# Side-Chain Substitutions in a Minibinder Against a Streptomyces Transposase

The target was a transposase from Streptomyces, in a sequence that may represent just one domain. Its binding site ran along a helical surface of mixed nonpolar and charged residues and took in an adjoining loop.

Target sequence: MGSKYTKRYTEEFKRDAIALVDSSGKTVTAVARELGISSESLRGWYRRAKADRGEGESGELTSAEREELKRLRKEVREQHQTIEILKKA

The binder was a 91-residue protein with two helices.

Starting binder sequence: MSPEELKAEIERVIKQYNDYLNELQRILAGLAASANRMDELIPMMDRGVGGAREEWKRHRRKFDKNKKAARKVMAKARAKKKRAFELMAMQ

This is the structural model for those sequences.
Amino acid sequence: MGSKYTKRYTEEFKRDAIALVDSSGKTVTAVARELGISSESLRGWYRRAKADRGEGESGELTSAEREELKRLRKEVREQHQTIEILKKA
Amino acid sequence: MSPEELKAEIERVIKQYNDYLNELQRILAGLAASANRMDELIPMMDRGVGGAREEWKRHRRKFDKNKKAARKVMAKARAKKKRAFELMAMQ
């Protein structure tokens, strides 16, 4: 379903879904089906959480690493705006 | 310093600032490309596709190296920005 891939979920819901995978012993697919969410989405959340905790061999970039990239890209955009102002001064 | 010399120095510093930002854009494009490729490689590694883990390791090293480079170049760009504003305040 395309709508399940585009649905936004709270960080609290994601955390609870991840915890359910860990506590239940069920597969990511089974938990996703029970929760009515995309198994692809839950698998991504789960792998990211394990990487953040240092538990996985998955090679997933941590949430902190992804946030740093976002911050750097934003700053470059802002500084390009600054250059355009300085060129006109 | 003469007004002409001050103007020339401002232009020189603004060019240096712009050059650092262009370098930073290239580094950030490389960071994004490596991150995307690493994401693509994860399911291939899970399936045991030959060479996938080695390619992932190469992109991991590139990502870490470029992240360090981005921090350094950003610091240089910020210094040039500060210098440009200091010089313009002298006009």
């Amino acid at each position: 379903m395309g709508s399940k891939y585009t649905k936004r979920y709270t960080e609290e819901f994601k955390r609870d879904a991840i915890a359910l995978v860990d506590s239940s012993g069920k597969t990511v697919t089974a938990v996703a089906r029970e929760l009515g969410i995309s198994s692809e989405s839950l698998r991504g959340w789960y792998r990211r959480a394990k990487a953040d905790r240092g538990e996985g061999e998955s090679g997933e970039l941590t949430s902190a690493e992804r946030e740093e990239l976002k911050r750097l890209r934003k700053e470059v955009r802002e500084q390009h705006q600054t250059i355009e102002i300085l060129k006109k001064a | 310093m003469s007004p002409e010399e001050l103007k020339a120095e401002i232009e020189r510093v603004i060019k240096q600032y712009n050059d650092y930002l262009n370098e930073l854009q290239r580094i950030l494009a490389g960071l994004a490309a490596s991150a995307n490729r690493m994401d693509e490689l994860i399911p291939m590694m899970d399936r045991g596709v030959g060479g996938a883990r080695e390619e992932w390791k190469r992109h991991r090293r590139k990502f870490d190296k470029n992240k360090k480079a981005a921090r350094k170049v950003m610091a240089k760009a910020r210094a040039k920005k500060k210098r440009a504003f200091e010089l313009m305040a002298m006009q």

All structures were modeled, so every effect on binding described here is a prediction rather than a measurement. Each mutant was compared with the parent sequence, meaning the best design up to that point. Residues belong to the binder unless assigned to the target.

## The target's loop and neighboring glutamates

The first mutant changed Arg60 to Tyr on helix 2, where the arginine formed a salt bridge with target Glu65. The thing to know about this substitution is that it weakened the predicted interaction. The mutant could not be placed reliably on the target. Loss of the positive charge was a plausible cause, since tyrosine cannot form an ion pair with glutamate.

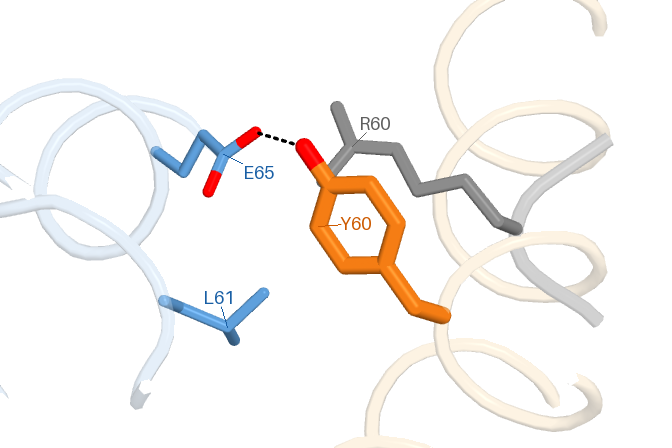
Arg60 to Tyr, with the old side chain in gray, the new one in orange, and target Leu61 and Glu65 in blue. Dashes in these pictures mark polar contacts in a single prediction; the discussion ignores those that don't recur across predictions.

Met45, on helix 1, had no consistent contact with the target. Changing Met45 to Arg appeared to have little effect on modeled binding, and methionine was retained. The arginine lay against target Glu57 and formed a salt bridge with it, while Asp39 lost its close approach to the like-charged target Glu60. The new ion pair may only have repaid the cost of ordering and partly dehydrating its side chains.

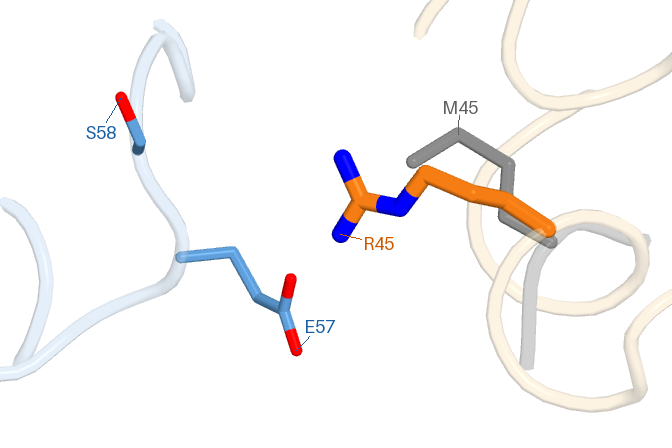
Met45 to Arg, shown with target Glu57 and Ser58.

Lys67, on helix 2, formed a salt bridge with target Glu65 and rested against target Glu68. The substitution of Lys67 to Met seemed to help predicted binding, and this mutant became the parent sequence. Methionine gave up the salt bridge, kept the contact with target Glu68 and reached target Leu69. A flexible nonpolar chain covering that leucine was probably worth more here than a charge.

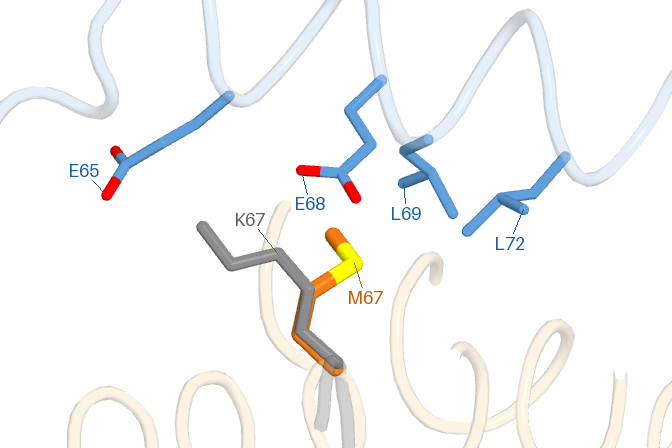
Lys67 to Met, shown with target Glu65, Glu68, Leu69 and Leu72.

## Along the target helix, from Ala89 to Glu65

The next mutant changed Met88 to Trp near the end of helix 2, where methionine touched target Leu86 and Ala89. The main point is that the computed interaction stayed about the same, and the substitution was not kept. Tryptophan touched only target Ala89, and Gln25 lost its hydrogen bond to target His80. The large ring apparently found no additional surface to cover.

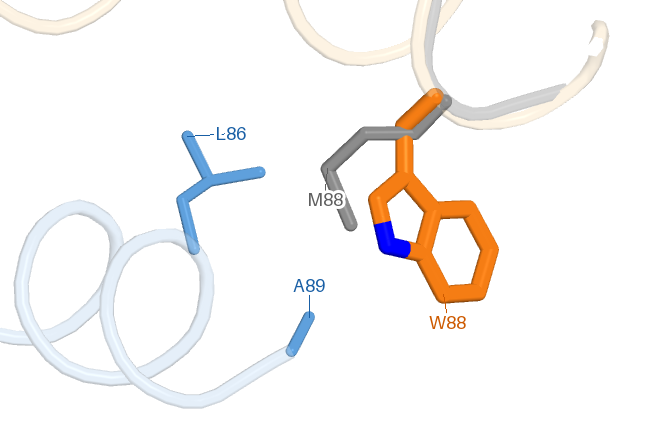
Met88 to Trp, shown with target Leu86 and Ala89.

Leu31, on helix 1, lay against target Leu69. Changing Leu31 to Phe appeared to impair predicted binding severely. No dependable bound arrangement emerged, so the ring's contacts were unknown. Both residues are hydrophobic, which suggested that the difficulty lay in the size or rigid shape of phenylalanine.

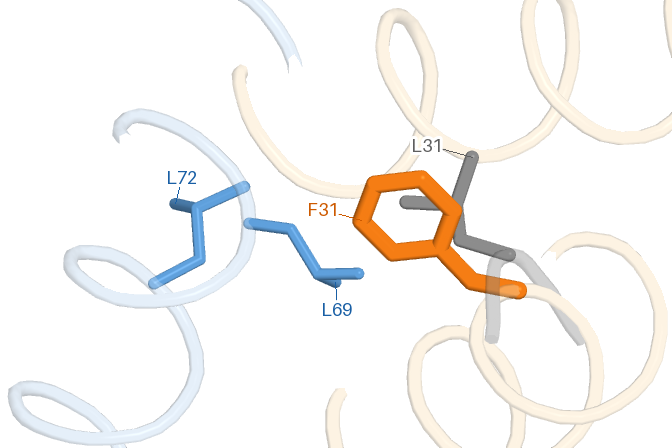
Leu31 to Phe, shown with target Leu69 and Leu72.

The substitution of Arg60 to Glu reversed the charge of the side chain paired with target Glu65. It seemed to hurt modeled binding badly, and the binder's position on the target became uncertain. A carboxylate here would probably have replaced attraction with repulsion in an already acidic region, where Asp64 also lay close to target Glu65.

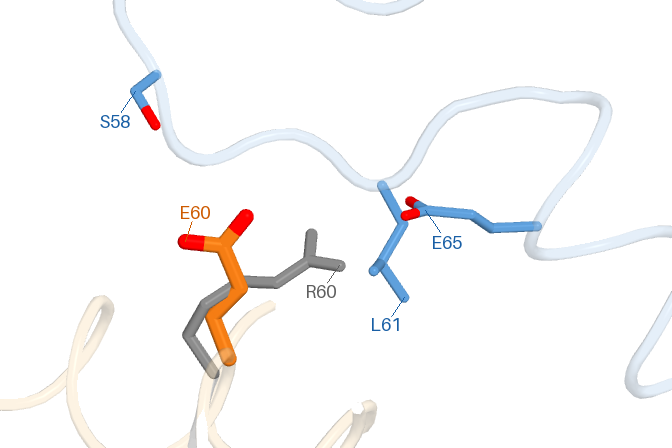
Arg60 to Glu, laid onto the earlier design's pose, with target Ser58, Leu61 and Glu65.

Another mutant changed Leu31 to Tyr, again replacing the leucine that met target Leu69. The essential result was a weaker predicted interaction. Tyrosine still touched that leucine, but Met67 no longer did, and Phe63 gained a contact with target Glu65. The ring may have crowded the surrounding side chains. The contacts did not explain why tyrosine cost less than phenylalanine.

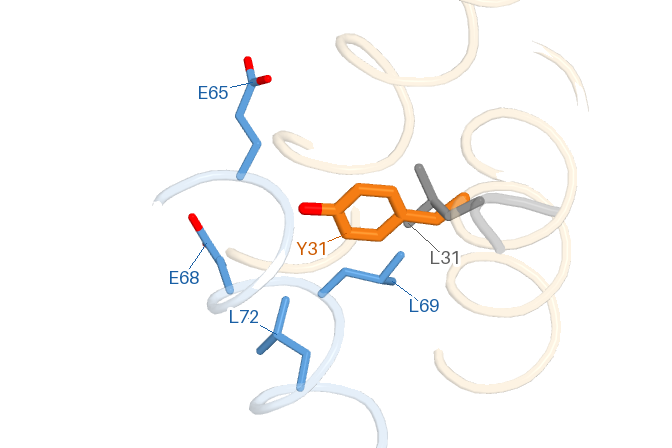
Leu31 to Tyr, shown with target Glu65, Glu68, Leu69 and Leu72.

## The periphery and the surface around target Leu86

Arg26, on helix 1, had no regular partner on the target. Changing Arg26 to Lys appeared to make no real difference to computed binding, and arginine stayed. Lysine likewise made no lasting contact, and an exchange of positive side chains away from the interface presumably altered little that the target encountered.

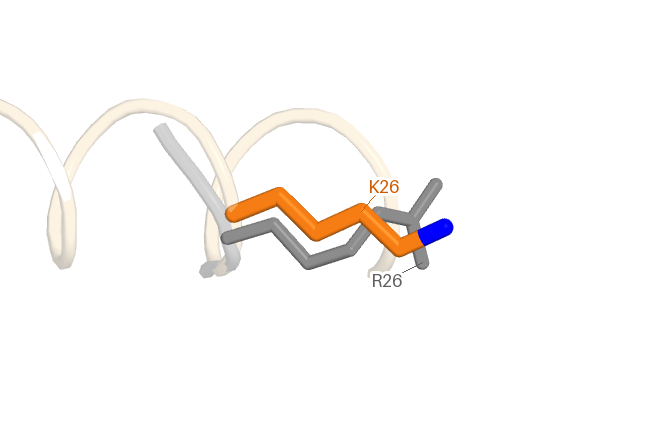
Arg26 to Lys, with no target residue near enough to be drawn.

Ile14, early in helix 1, touched target Leu86. The substitution of Ile14 to Met seemed not to matter for predicted binding and was not carried forward. Methionine preserved that contact, although Tyr17 lost touch with target Leu86, Phe85 with target Thr82, and Met88 with target Ala89. This end of the interface apparently tolerated some rearrangement.

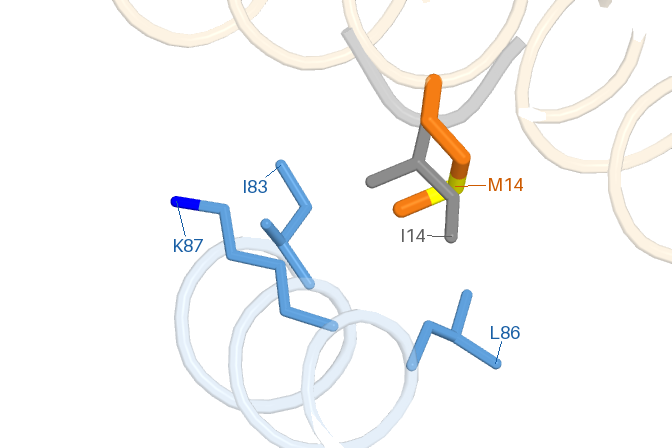
Ile14 to Met, shown with target Ile83, Leu86 and Lys87.

On helix 2, changing Met88 to Leu put a branched side chain in place of the one touching target Leu86 and Ala89. The point to note is that the modeled interaction was about as strong as before, so the parent sequence stood. Like tryptophan, leucine reached only target Ala89. Together these mutants suggested that the contact between Met88 and target Leu86 contributed little.

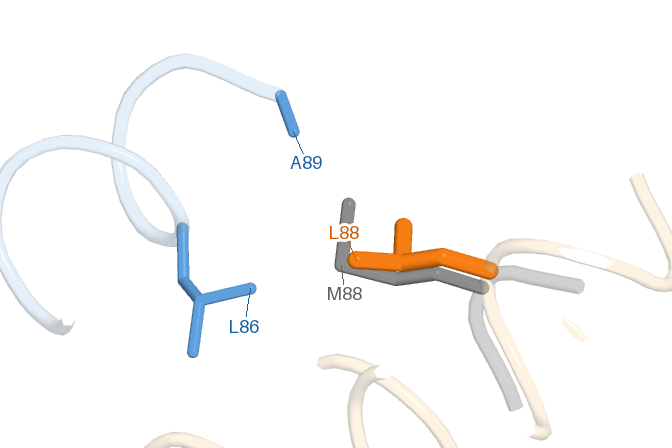
Met88 to Leu, shown with target Leu86 and Ala89.

## The nonpolar surfaces at target Leu69, Ile83 and Leu61

Met67 lay against target Glu68 and Leu69. Changing Met67 to Gln appeared to impair computed binding greatly, and no trustworthy placement of the binder was obtained. Glutamine has roughly the reach of methionine but ends in a polar amide. The likely penalty was that this group could neither cover a leucine favorably nor form the salt bridge that lysine had made.

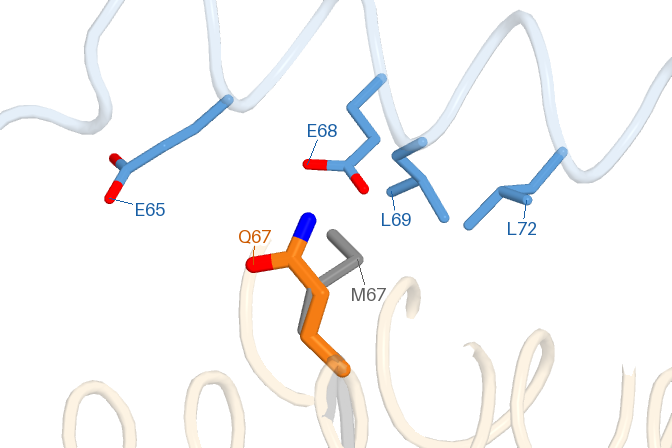
Met67 to Gln, laid onto the earlier design's pose, with target Glu65, Glu68, Leu69 and Leu72.

Asn18, on helix 1, rested against target Ile83. The substitution of Asn18 to Arg seemed to be of little consequence for predicted binding and was not adopted. Arginine maintained the contact, perhaps through the hydrocarbon part of its side chain. Far along the interface, Arg60 gained a hydrogen bond to the backbone of target Gly59, without evident benefit.

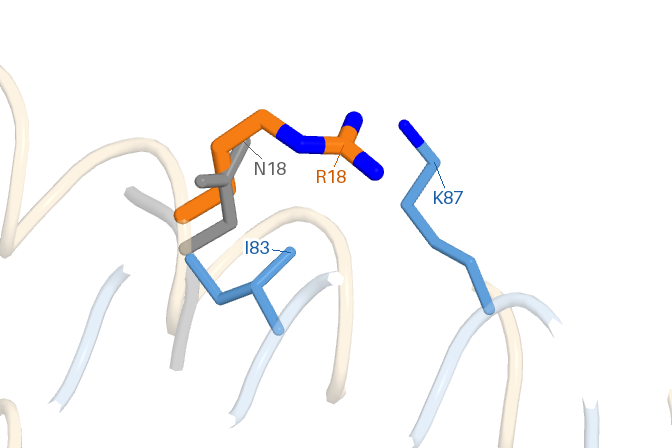
Asn18 to Arg, shown with target Ile83 and Lys87.

Changing Met67 to Phe placed an aromatic ring where methionine had met target Glu68 and Leu69. What matters about this substitution is that it weakened the modeled interaction. Phenylalanine kept those contacts and also reached target Leu72, so a wider footprint did not ensure a better fit. Methionine could probably bend to follow this surface in a way the rigid ring could not.

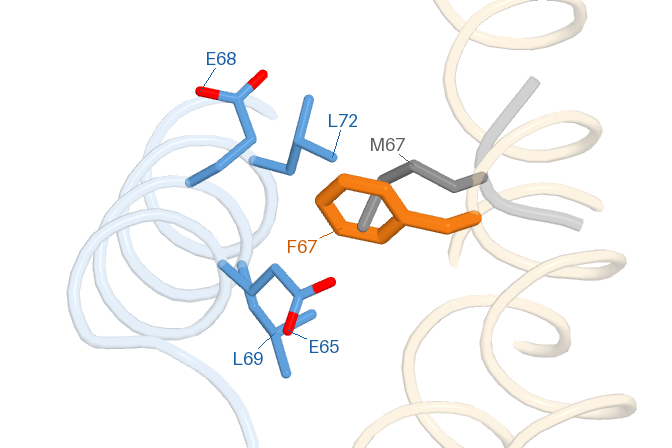
Met67 to Phe, shown with target Glu65, Glu68, Leu69 and Leu72.

One helical turn away, Phe63 leaned on target Leu61 in the loop. Changing Phe63 to Val appeared to reduce predicted binding sharply, leaving the bound geometry unresolved. Valine was probably too short to reach the leucine, and its branching close to the backbone also makes it less suited to a helix.

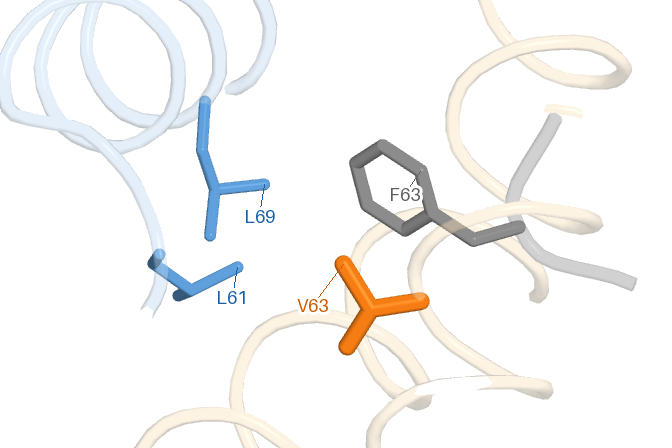
Phe63 to Val, shown with target Leu61 and Leu69.

The substitution of Leu31 to Ala cut the side chain facing target Leu69 down to a methyl group. It seemed to help computed binding, and the mutant, which also carried Met67, became the parent sequence. Alanine only grazed target Leu69, while Gln25 lost its hydrogen bond to target His80 and Leu28 lost contact with target Val76. These losses did not explain the gain. Taken with the aromatic mutants, however, the result suggested a cramped position where a small residue let the helices settle more comfortably.

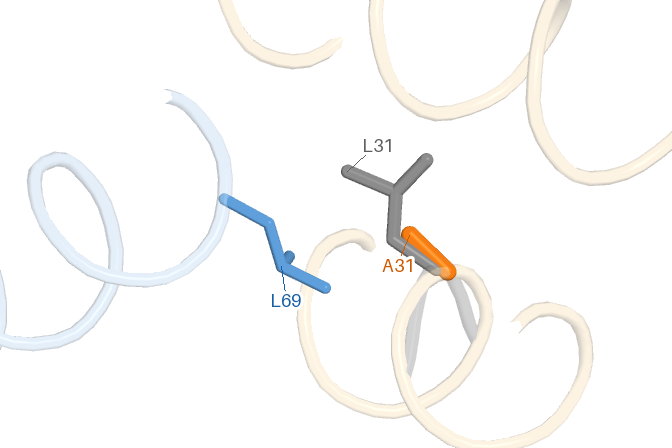
Leu31 to Ala, shown with target Leu69.

## The polar partners at target Glu65 and Gln79

Changing Arg60 to Asn put a short, neutral amide in place of the arginine paired with target Glu65. The central result was a much weaker predicted interaction, with no well-defined complex. Aromatic, acidic and neutral polar replacements had all fared worse than arginine, which implied that the position depended on its positive charge, its reach or both.

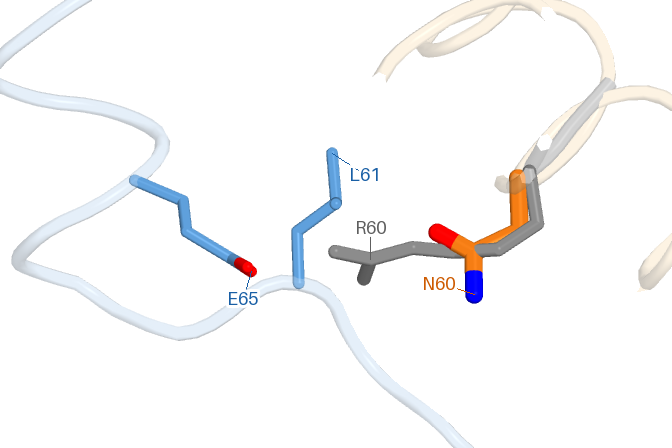
Arg60 to Asn, laid onto the earlier design's pose, with target Leu61 and Glu65.

Tyr17, on helix 1, formed a hydrogen bond with target Gln79 and lay across target Gln79, Ile83 and Leu86. Changing Tyr17 to Trp appeared to improve modeled binding, and Trp17 joined Ala31 and Met67 in the parent sequence. Tryptophan preserved all of these interactions and added contact with target Thr82. Its broader ring probably covered more of the helix face while still offering a hydrogen-bond donor.

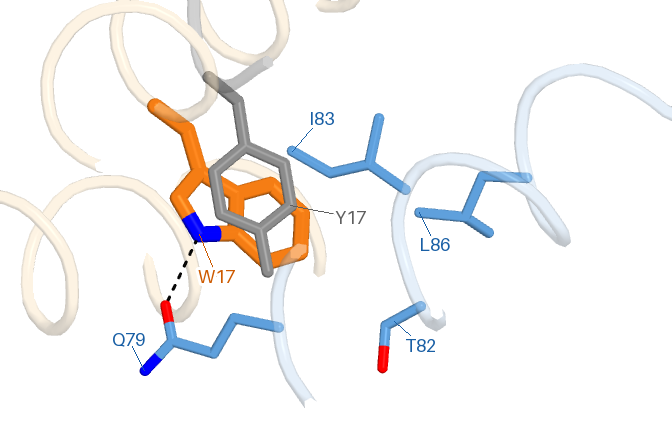
Tyr17 to Trp, shown with target Gln79, Thr82, Ile83 and Leu86.

## The rim beside target Arg47

Ile42, late in helix 1, touched target Arg47 and the target's loop residues Gly59 and Glu60. The substitution of Ile42 to Glu seemed not to matter for predicted binding, and isoleucine was kept. Glutamate lay against target Arg47 and formed a salt bridge with it, but also sat near target Glu60, so attraction and repulsion may have canceled. Elsewhere, Trp56 gained contact with target Glu60, and Arg60 with target Gly59 and Leu61.

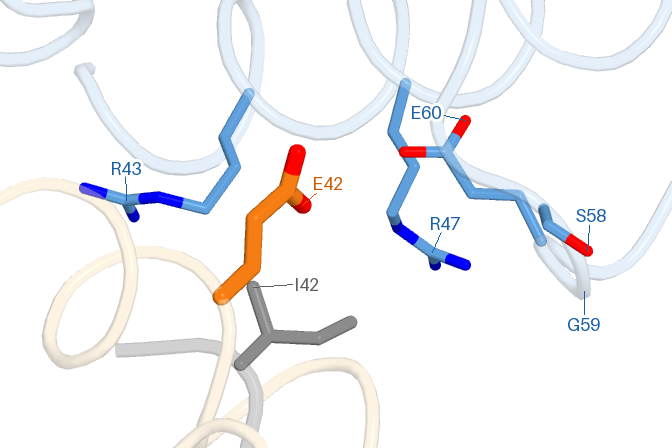
Ile42 to Glu, shown with target Arg43, Arg47, Ser58, Gly59 and Glu60.

Changing Ile42 to Val shortened the same side chain, which had spanned target Arg47, Gly59 and Glu60. The thing to know is that this left the computed interaction essentially alone, and the parent sequence was unchanged. Valine made no persistent contact with the target, suggesting that the isoleucine contacts had contributed little.

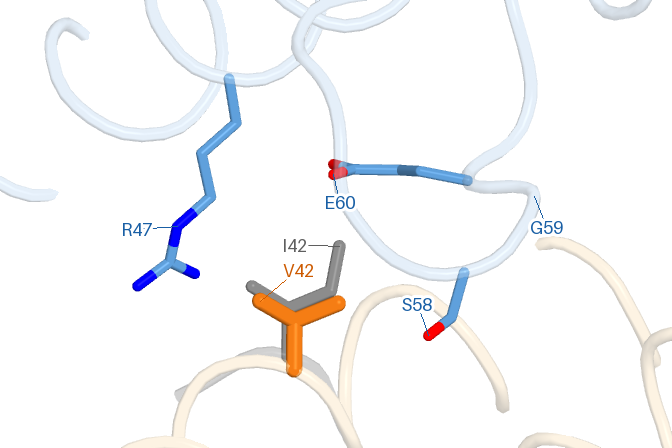
Ile42 to Val, shown with target Arg47, Ser58, Gly59 and Glu60.

## The interface as a whole

The best design of the series combined Lys67 to Met, Leu31 to Ala and Tyr17 to Trp. It was predicted to bind far better than the starting design, and its interface was modeled with confidence.

Final binder sequence: MSPEELKAEIERVIKQWNDYLNELQRILAGAAASANRMDELIPMMDRGVGGAREEWKRHRRKFDKNMKAARKVMAKARAKKKRAFELMAMQ

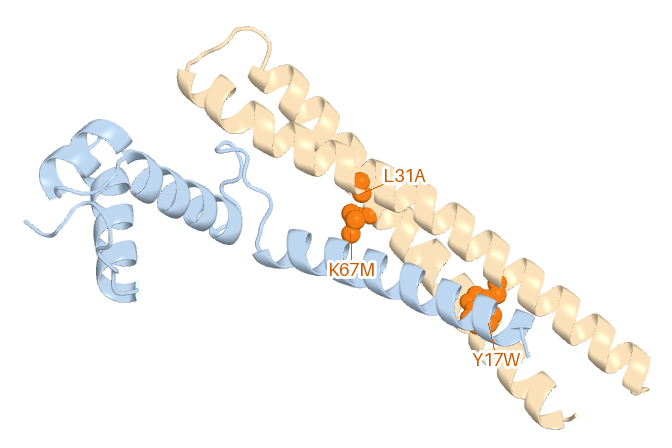
The final complex, with the target in pale blue, the binder in pale orange, and side chains that differ from the start as orange spheres.

Along the target helix, the predictions favored a broad aromatic residue able to donate a hydrogen bond at binder position 17, facing target Gln79, Thr82, Ile83 and Leu86. Around target Leu69 they favored a flexible nonpolar side chain at position 67 together with a small one at position 31. Nearer the loop, they favored keeping Phe63 against target Leu61 and Arg60 paired with target Glu65. Further salt bridges joined Asp39, Asp46, Arg71 and Arg78 to target Arg66, Arg47, Glu68 and Glu75, respectively, although no mutant tested their importance.

Binder positions 14, 18, 26, 42, 45 and 88 tolerated the substitutions tried, and new salt bridges at the rim brought no computed advantage. The predictions favored avoiding aromatic bulk at position 31, a polar amide or rigid ring at position 67, a short branched side chain at position 63, and loss of the long, positively charged side chain at position 60.